Student: How does a binder grip a site where greasy helix side chains lie among acidic ones? The target is a (2Fe-2S) ferredoxin from Myxococcota, and the binder is a nanobody.

Target: MRRFQILVCDGPSCGITHESDRLVTLLKAGIAADPELKTRCHVAAFNCFGRCSEGPNVFVRPLAPNEKGEDEPREVSGLGFYPGMTEEKVATILERHAGEGTPVAEWVEEY

Starting nanobody: QLQLVESGGGLVQAGGSLRLSCTASGFTNGMGWFRQGPGKEREFVASIRRILGITNYADSVKGRFTISRDNAKNTLYLQMNSLKSEDTAVYYCAAAVHGNLRPDTDEEIFAYWGKGTRVTVSS

The predicted pose of the binder on its target:
């Protein structure tokens, strides 16, 4: 099964302006409550995507087979950026992108 | 094939309470309750998501009905309090297997349906 890292912007602007700590809490709660996601999905902080005005923002990326969920990404690029996160979007992204392996095409952007 | 089996329906006096259950034979994402009263179209009652337990309720039942689920038992519940004669209907359990882009209030996102359980509220 594919494993994913979900990067949440924790830069000063994102953290203060958009309460990204609440987003981390929602993501971790959704993952912990699902036995499949609990072992496959990891939440980590990321300094800034450069899009804080559209926040709160996340980037969902696949983990390499030998990569740990807490590892810092060497590069953040490609299809996986989700601006303007809400509780509803957290649920859907966890169901589809993380759970089914299918990015949410209507929302996902290249970064 | 995912199967959904409702139970808990029956006859109850107005003002009373009833708890419906629905057991799924396998994995589900969103689940919900719909109902069809005599001579009426089927209507949304309540829904709950697997992830984060996000709920939605029809205005006519808010504050009186509570939807919940136990994912370990693949079971959906509807606690119905302060029942009215207008709540008389066949109640259907519905489930989606795949994630969706919309709130779980839209009937067309639910691919699987139970046969229903009858609730009759007498005055």
């Amino acid at each position: 099964m594919r494993r994913f890292q979900i990067l949440v912007c924790d830069g000063p602007s994102c953290g203060i302006t958009h309460e990204s700590d609440r987003l981390v809490t929602l993501l971790k709660a959704g993952i912990a409550a699902d036995p499949e996601l609990k072992t496959r999905c990891h939440v980590a902080a990321f300094n800034c995507f450069g899009r804080c005005s559209e926040g709160p923002n996340v980037f969902v990326r696949p983990l390499a087979p030998n990569e740990k969920g807490e590892d810092e990404p060497r590069e953040v690029s490609g299809l996986g950026f989700y601006p303007g996160m809400t509780e509803e979007k957290v649920a859907t992204i966890l169901e589809r992108h993380a759970g089914e392996g299918t990015p949410v095409a209507e929302w996902v952007e290249e970064y | 094939q995912l199967q959904l089996v409702e139970s808990g329906g029956g006859l109850v006096q107005a003002g009373g309470s009833l708890r419906l259950s629905c057991t799924a034979s396998g994995f589900t994402n969103g689940m919900g309750w719909f109902r069809q009263g005599p001579g009426k179209e089927r209507e949304f009652v309540a829904s709950i998501r697997r992830i984060l337990g996000i709920t939605n309720y029809a205005d006519s039942v808010k504050g009186r009905f509570t939807i919940s689920r136990d994912n370990a038992k693949n079971t959906l519940y509807l606690q119905m309090n302060s029942l009215k004669s207008e709540d008389t209907a066949v109640y259907y359990c519905a489930a989606a297997v795949h994630g969706n882009l919309r709130p779980d209030t839209d009937e067309e996102i639910f691919a699987y349906w139970g046969k229903g359980t009858r609730v009759t509220v007498s005055s």

Tutor: It has to cover nonpolar surface without burying charges unpaired. All structures and outcomes here are computed rather than measured, with binding predicted from a model's scoring of the interface. Numbering is sequential along each chain, with no antibody scheme. Every swap is in the binder, and each trial builds on the best design so far, the baseline.

Student: What do I54R and L101Y do?

Tutor: Predicted binding is weaker, so the start remains the baseline. Binder I54 rests against target E87 and E88, and binder L101 against target E106 and W107. Arginine might seem suited to glutamates, but the variant has no reliable pose to show which swap costs more.

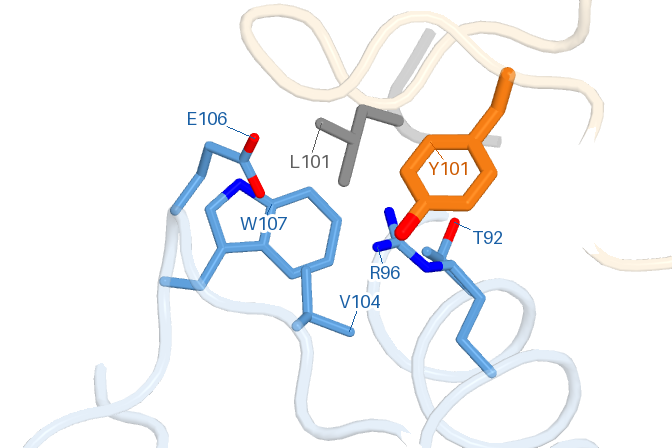
L101Y overlaid on the earlier pose, with the old side chain gray, the new one orange and target residues, including V104, E106 and W107, blue. Dashes in these pictures mark polar contacts in a single prediction; a bond that most other predictions lack is treated as absent in the text.

Student: What about N29D with L52I?

Tutor: That pair is far inferior by the score. Binder N29 touches target E95, which aspartate could repel. Binder L52 nestles among target L26, A29, G30 and V90, where isoleucine's earlier branching may fit poorly. Both are inferences, since the variant's placement is uncertain.

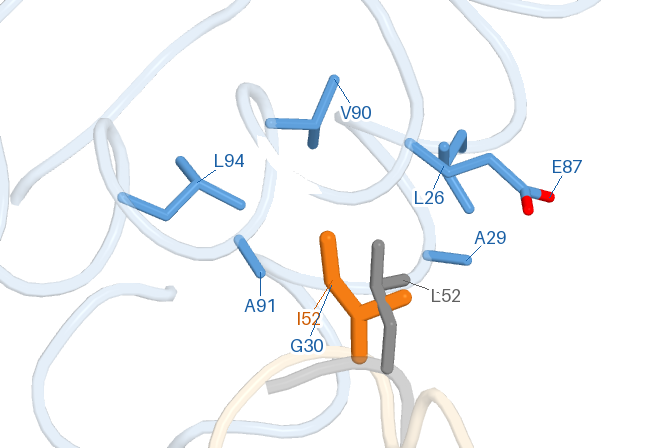
L52I beside target L26, A29, G30 and V90.

Student: And I51M with P103E?

Tutor: These swaps are expected to hurt badly. Binder I51 fits against target D34, A91, L94 and E95, while binder P103 has no lasting contact. No dependable pose emerges. Flexible methionine might pack less well, or losing proline might loosen the loop.

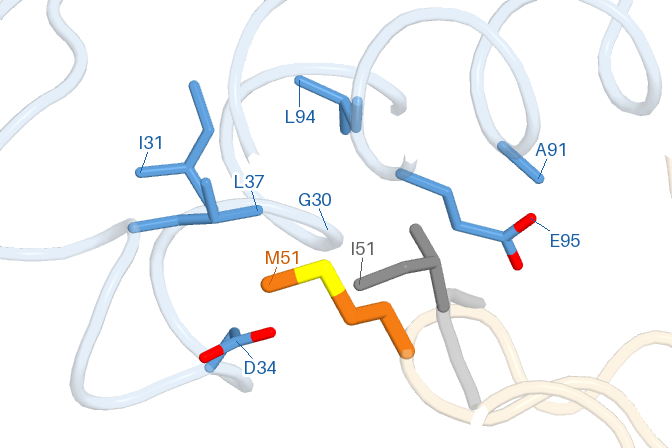
I51M overlaid on the earlier pose, near target D34, A91, L94 and E95.

Student: How do N100S and L101P fare?

Tutor: Predicted binding is stronger, and both enter the baseline. Binder N100 only grazes target T92, E95 and R96, whereas S100 makes a backbone hydrogen bond with target T92. Binder P101 keeps leucine's contacts with target E106 and W107 and adds V104. Nearby, binder H98 now packs against and hydrogen-bonds to target E100, and binder G99 gains a backbone hydrogen bond to target R96. A smaller residue beside a rigid proline may seat the whole loop better, though neither swap can take sole credit.

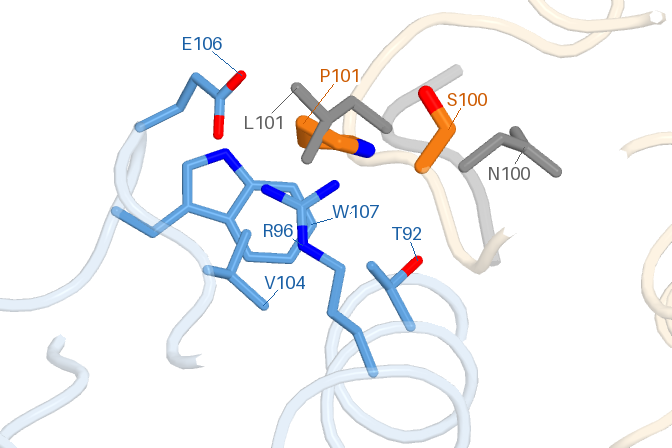
N100S and L101P with target T92, R96, V104, E106 and W107.

Student: What happens with I54M and S100P?

Tutor: Predicted binding is much weaker, and the baseline stands. Binder I54 lies against target E87 and E88, and binder S100 has its backbone bond with target T92. Proline lacks an amide hydrogen and restricts the backbone, which could disrupt that arrangement, but the new contacts are unresolved.

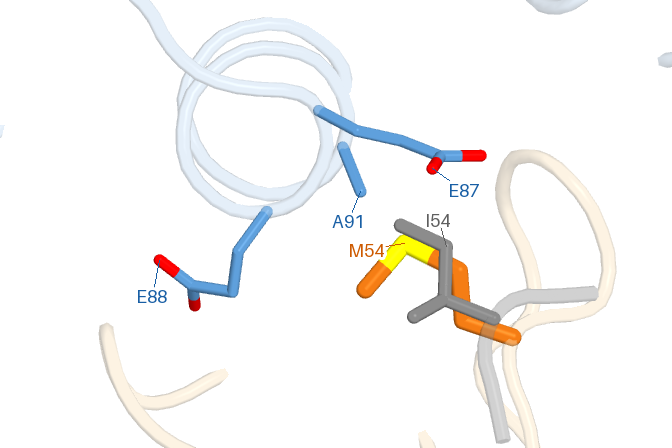
I54M near target E87, E88 and A91.

Student: And R49Y with I54L?

Tutor: This variant is inferior by the score. Binder R49 hydrogen-bonds to target T92 and forms a salt bridge with target E95, while tyrosine simply leans on target A91. Binder L54 still touches target E87 and E88. Binder R50 and I51 gain backbone hydrogen bonds to target E95, but binder P101 loses target V104. The missing charge pair plausibly outweighs the gains.

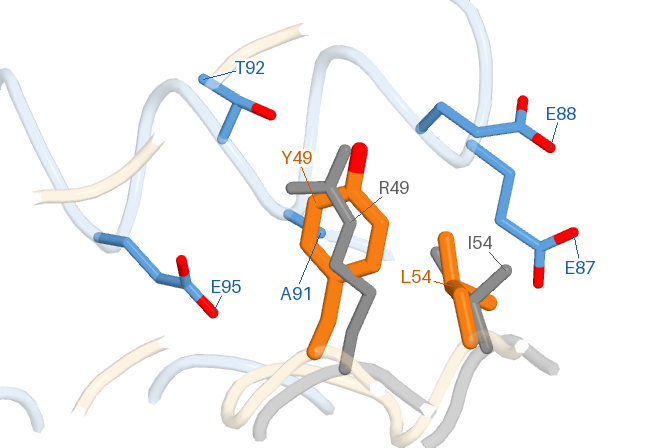
R49Y and I54L with target E87, E88, A91, T92 and E95.

Student: What comes of L52V and P101G?

Tutor: They are expected to hurt greatly, and no clear pose remains. Valine shortens binder L52's reach toward target L26 and V90. Glycine removes the ring lying against target V104, E106 and W107, so both patches may lose packing.

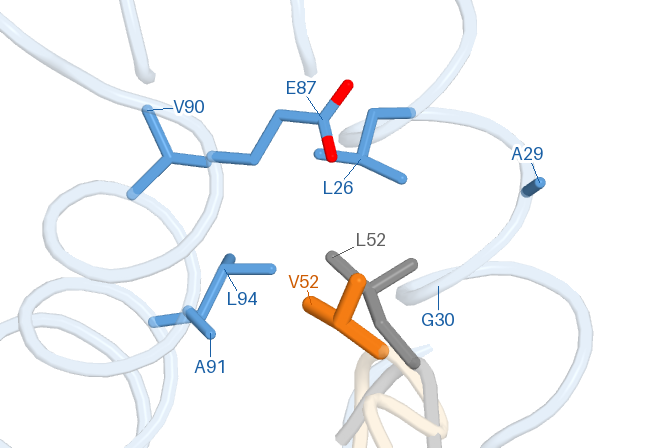
L52V among target L26, A29, G30 and V90.

Student: How about R50S and T55I?

Tutor: The score puts them far below the baseline. Binder R50 forms a salt bridge with target D34, which neutral serine cannot replace. Binder T55 has no consistent contact, so the lost charge is the likelier cause, though the variant cannot be placed reliably.

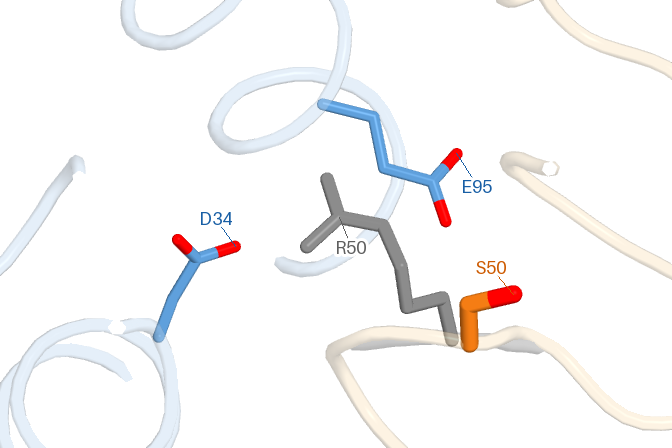
R50S overlaid on the earlier pose, near target D34 and E95.

Student: What do I51F and G99W give?

Tutor: Much weaker predicted binding, with no trustworthy pose. Binder I51 sits between target D34 and the helix bearing L94, while binder G99 makes backbone hydrogen bonds to target R96 and E100. An aromatic ring could crowd either spot.

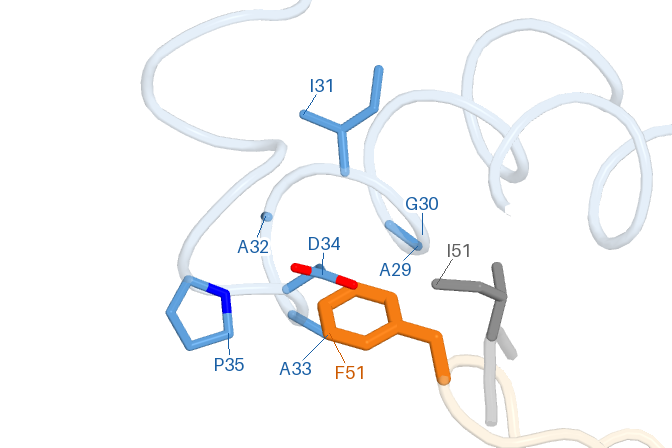
I51F overlaid on the earlier pose, near target G30, A33 and D34.

Student: And R49Q with I54Q?

Tutor: That trial is far inferior by the score. Glutamine can hydrogen-bond, but it lacks the charge that binder R49 offers target E95. At binder position 54, it puts a polar group where isoleucine packs against target E87 and E88. Without a settled pose, either could be responsible.

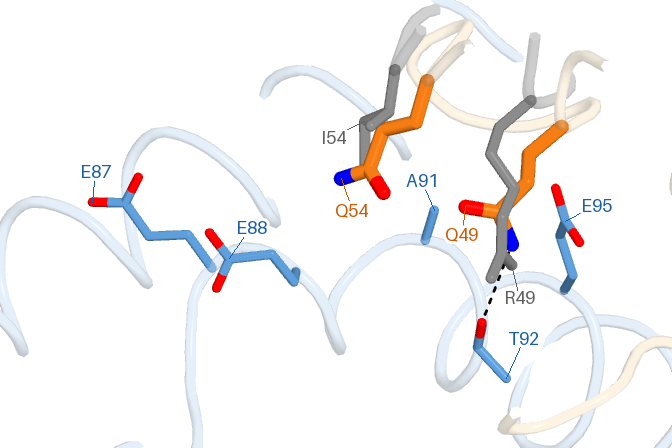
R49Q and I54Q with target E87, E88, T92 and E95.

Student: What about L52G and P101A?

Tutor: Predicted binding is far weaker. Glycine removes the whole side chain that meets target L26, A29, G30 and V90, and alanine gives up proline's rigidity beside target W107. Lost packing is a reasonable guess, though the bound arrangement is unclear.

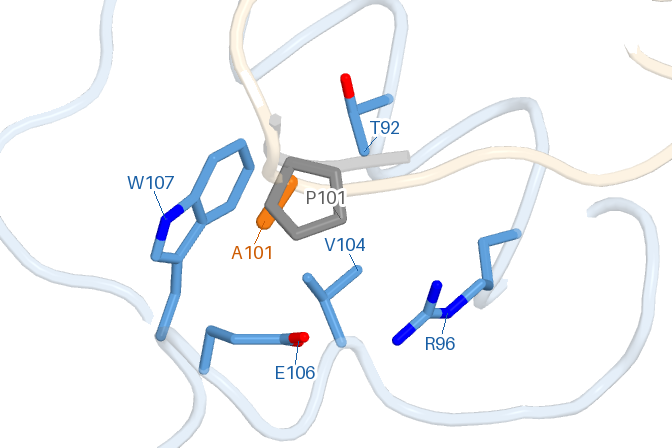
P101A overlaid on the earlier pose, near target V104, E106 and W107.

Student: How do L52S and I54R compare?

Tutor: They are expected to hurt severely. Serine is small and polar, an unlikely match for binder L52's greasy niche. Arginine at binder position 54 again appears in a losing pair with no reliable pose, so the neighbouring target E87 and E88 do not guarantee a useful salt bridge.

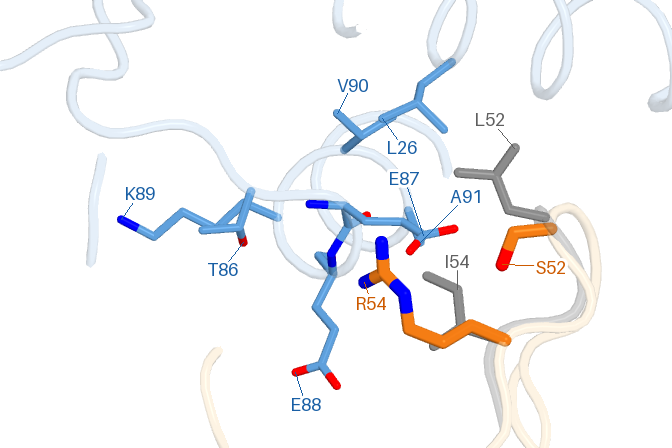
L52S and I54R overlaid on the earlier pose, near target L26, E87, E88 and V90.

Student: What happens with L52F and H98R?

Tutor: The result is inferior by the score. Binder F52 keeps target L26, G30 and V90, loses A29, and adds L27, E87, A91 and L94. Binder R98 trades histidine's hydrogen bond to target E100 for a salt bridge, but comes close to the positive target R96. Repulsion there, or strain around the larger ring, may offset the added contacts.

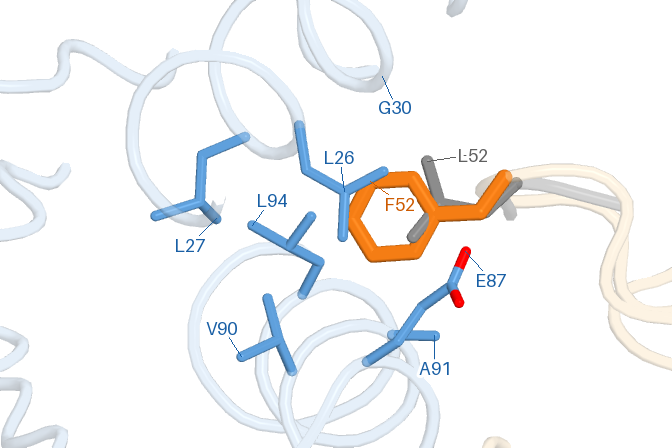
L52F with target L26, L27, G30, V90 and L94.

Student: How do I51L and G99K fare?

Tutor: They are expected to hurt badly. Binder I51 touches target D34, A91, L94 and E95, and leucine changes its shape but not its size. Lysine adds a long, positive side chain where binder G99 lies close to target R96 and E100. Crowding or repulsion by that arginine is plausible, but there is no dependable pose to confirm it.

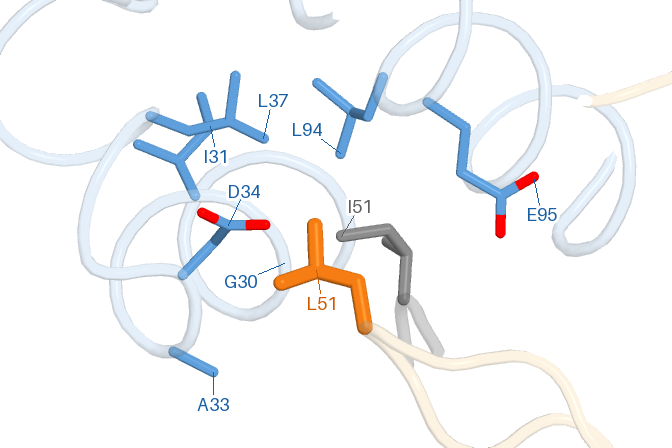
I51L overlaid on the earlier pose, near target D34, L37, L94 and E95.

Student: And L52F with G99A?

Tutor: Predicted binding is much weaker, and the pose is uncertain. Since phenylalanine finds a seat when paired with H98R, suspicion falls on G99A. Even a methyl group might disturb glycine's backbone bonds to target R96 and E100.

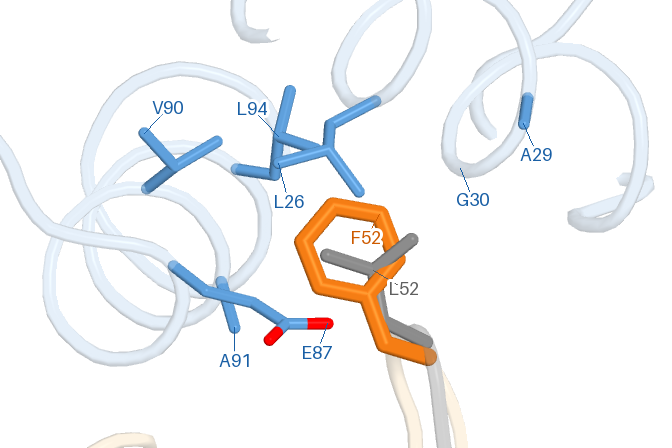
L52F beside target L26, A29, G30 and V90.

Student: What about I51L with A96R?

Tutor: Predicted binding is much stronger, and both swaps join the baseline. Binder A96 has no lasting contact, whereas the new binder R96 forms a salt bridge with target E95. Of isoleucine's partners, binder L51 keeps only target L94. Elsewhere, binder R49 now leans on target A91, binder L52 loses target V90, and binder H98 loses its hydrogen bond to target E100. The added charge pair is a plausible source of the gain, though neither swap is tested alone. Leucine's presence here also points to G99K as the trouble in the earlier I51L pair.

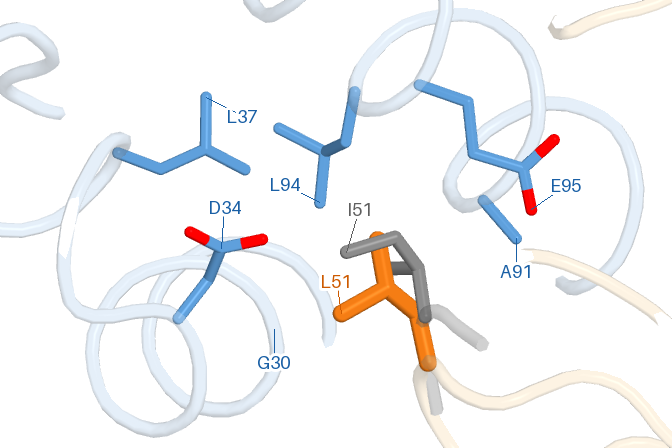
I51L with target D34, A91, L94 and E95.

Student: What do R50S and P101T do?

Tutor: That pair is far inferior by the score, so the baseline holds. Serine again removes binder R50's salt bridge with target D34, and threonine replaces the proline ring resting on target V104, E106 and W107. Either loss could matter, and the variant's placement is too uncertain to separate them.

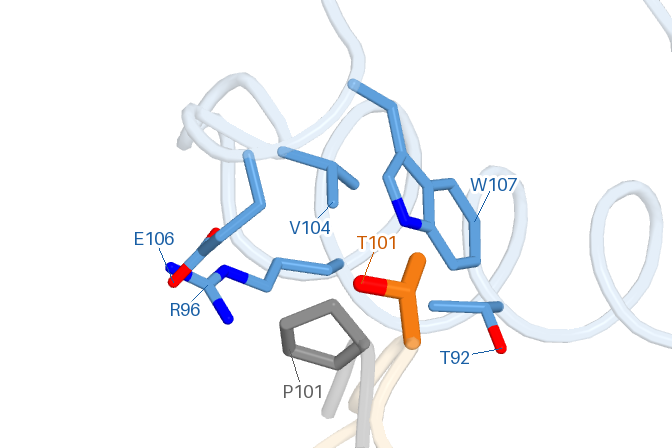
P101T overlaid on the earlier pose, near target V104, E106 and W107.

Student: Which design comes out best overall?

Tutor: The one carrying I51L, A96R, N100S and L101P. It is far superior to the start by the score, and its interface is predicted with confidence.

Final nanobody: QLQLVESGGGLVQAGGSLRLSCTASGFTNGMGWFRQGPGKEREFVASIRRLLGITNYADSVKGRFTISRDNAKNTLYLQMNSLKSEDTAVYYCAARVHGSPRPDTDEEIFAYWGKGTRVTVSS

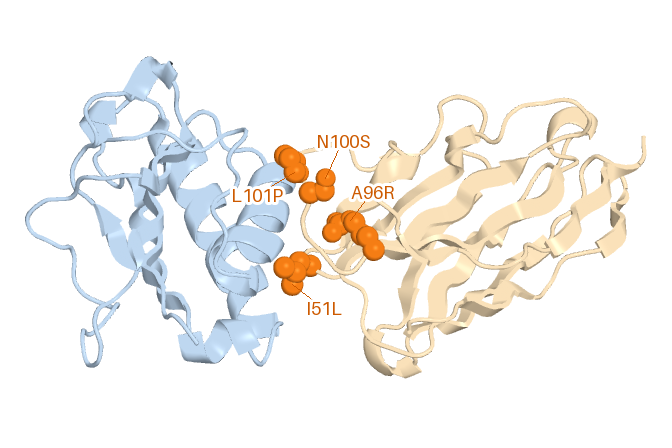
The whole final complex, with the target pale blue, the binder pale orange and the side chains that differ from the start as orange spheres.

Student: So what does this target want from a binder?

Tutor: The predictions favor well-placed positive charges: binder R49 and R96 paired with target E95, and binder R50 with target D34. Beside them, they favor medium-sized aliphatic side chains, with binder L51 on target L94, binder L52 on target A29, and binder I54 against target E87 and E88. They also favor a compact loop, where binder H98 and the backbone of G99 meet target E100, and binder P101, following a small serine, covers target V104, E106 and W107.

Because the swaps come in pairs, what to avoid is inferred. The predictions disfavor neutral residues at binder positions 49 and 50, a shorter or reshaped side chain at 52, long or polar ones at 54, any side chain at 99, and giving up proline at 101. Nor is every acidic neighbour an invitation for arginine, since the variants with it at binder position 54 or 98 are predicted to bind more weakly.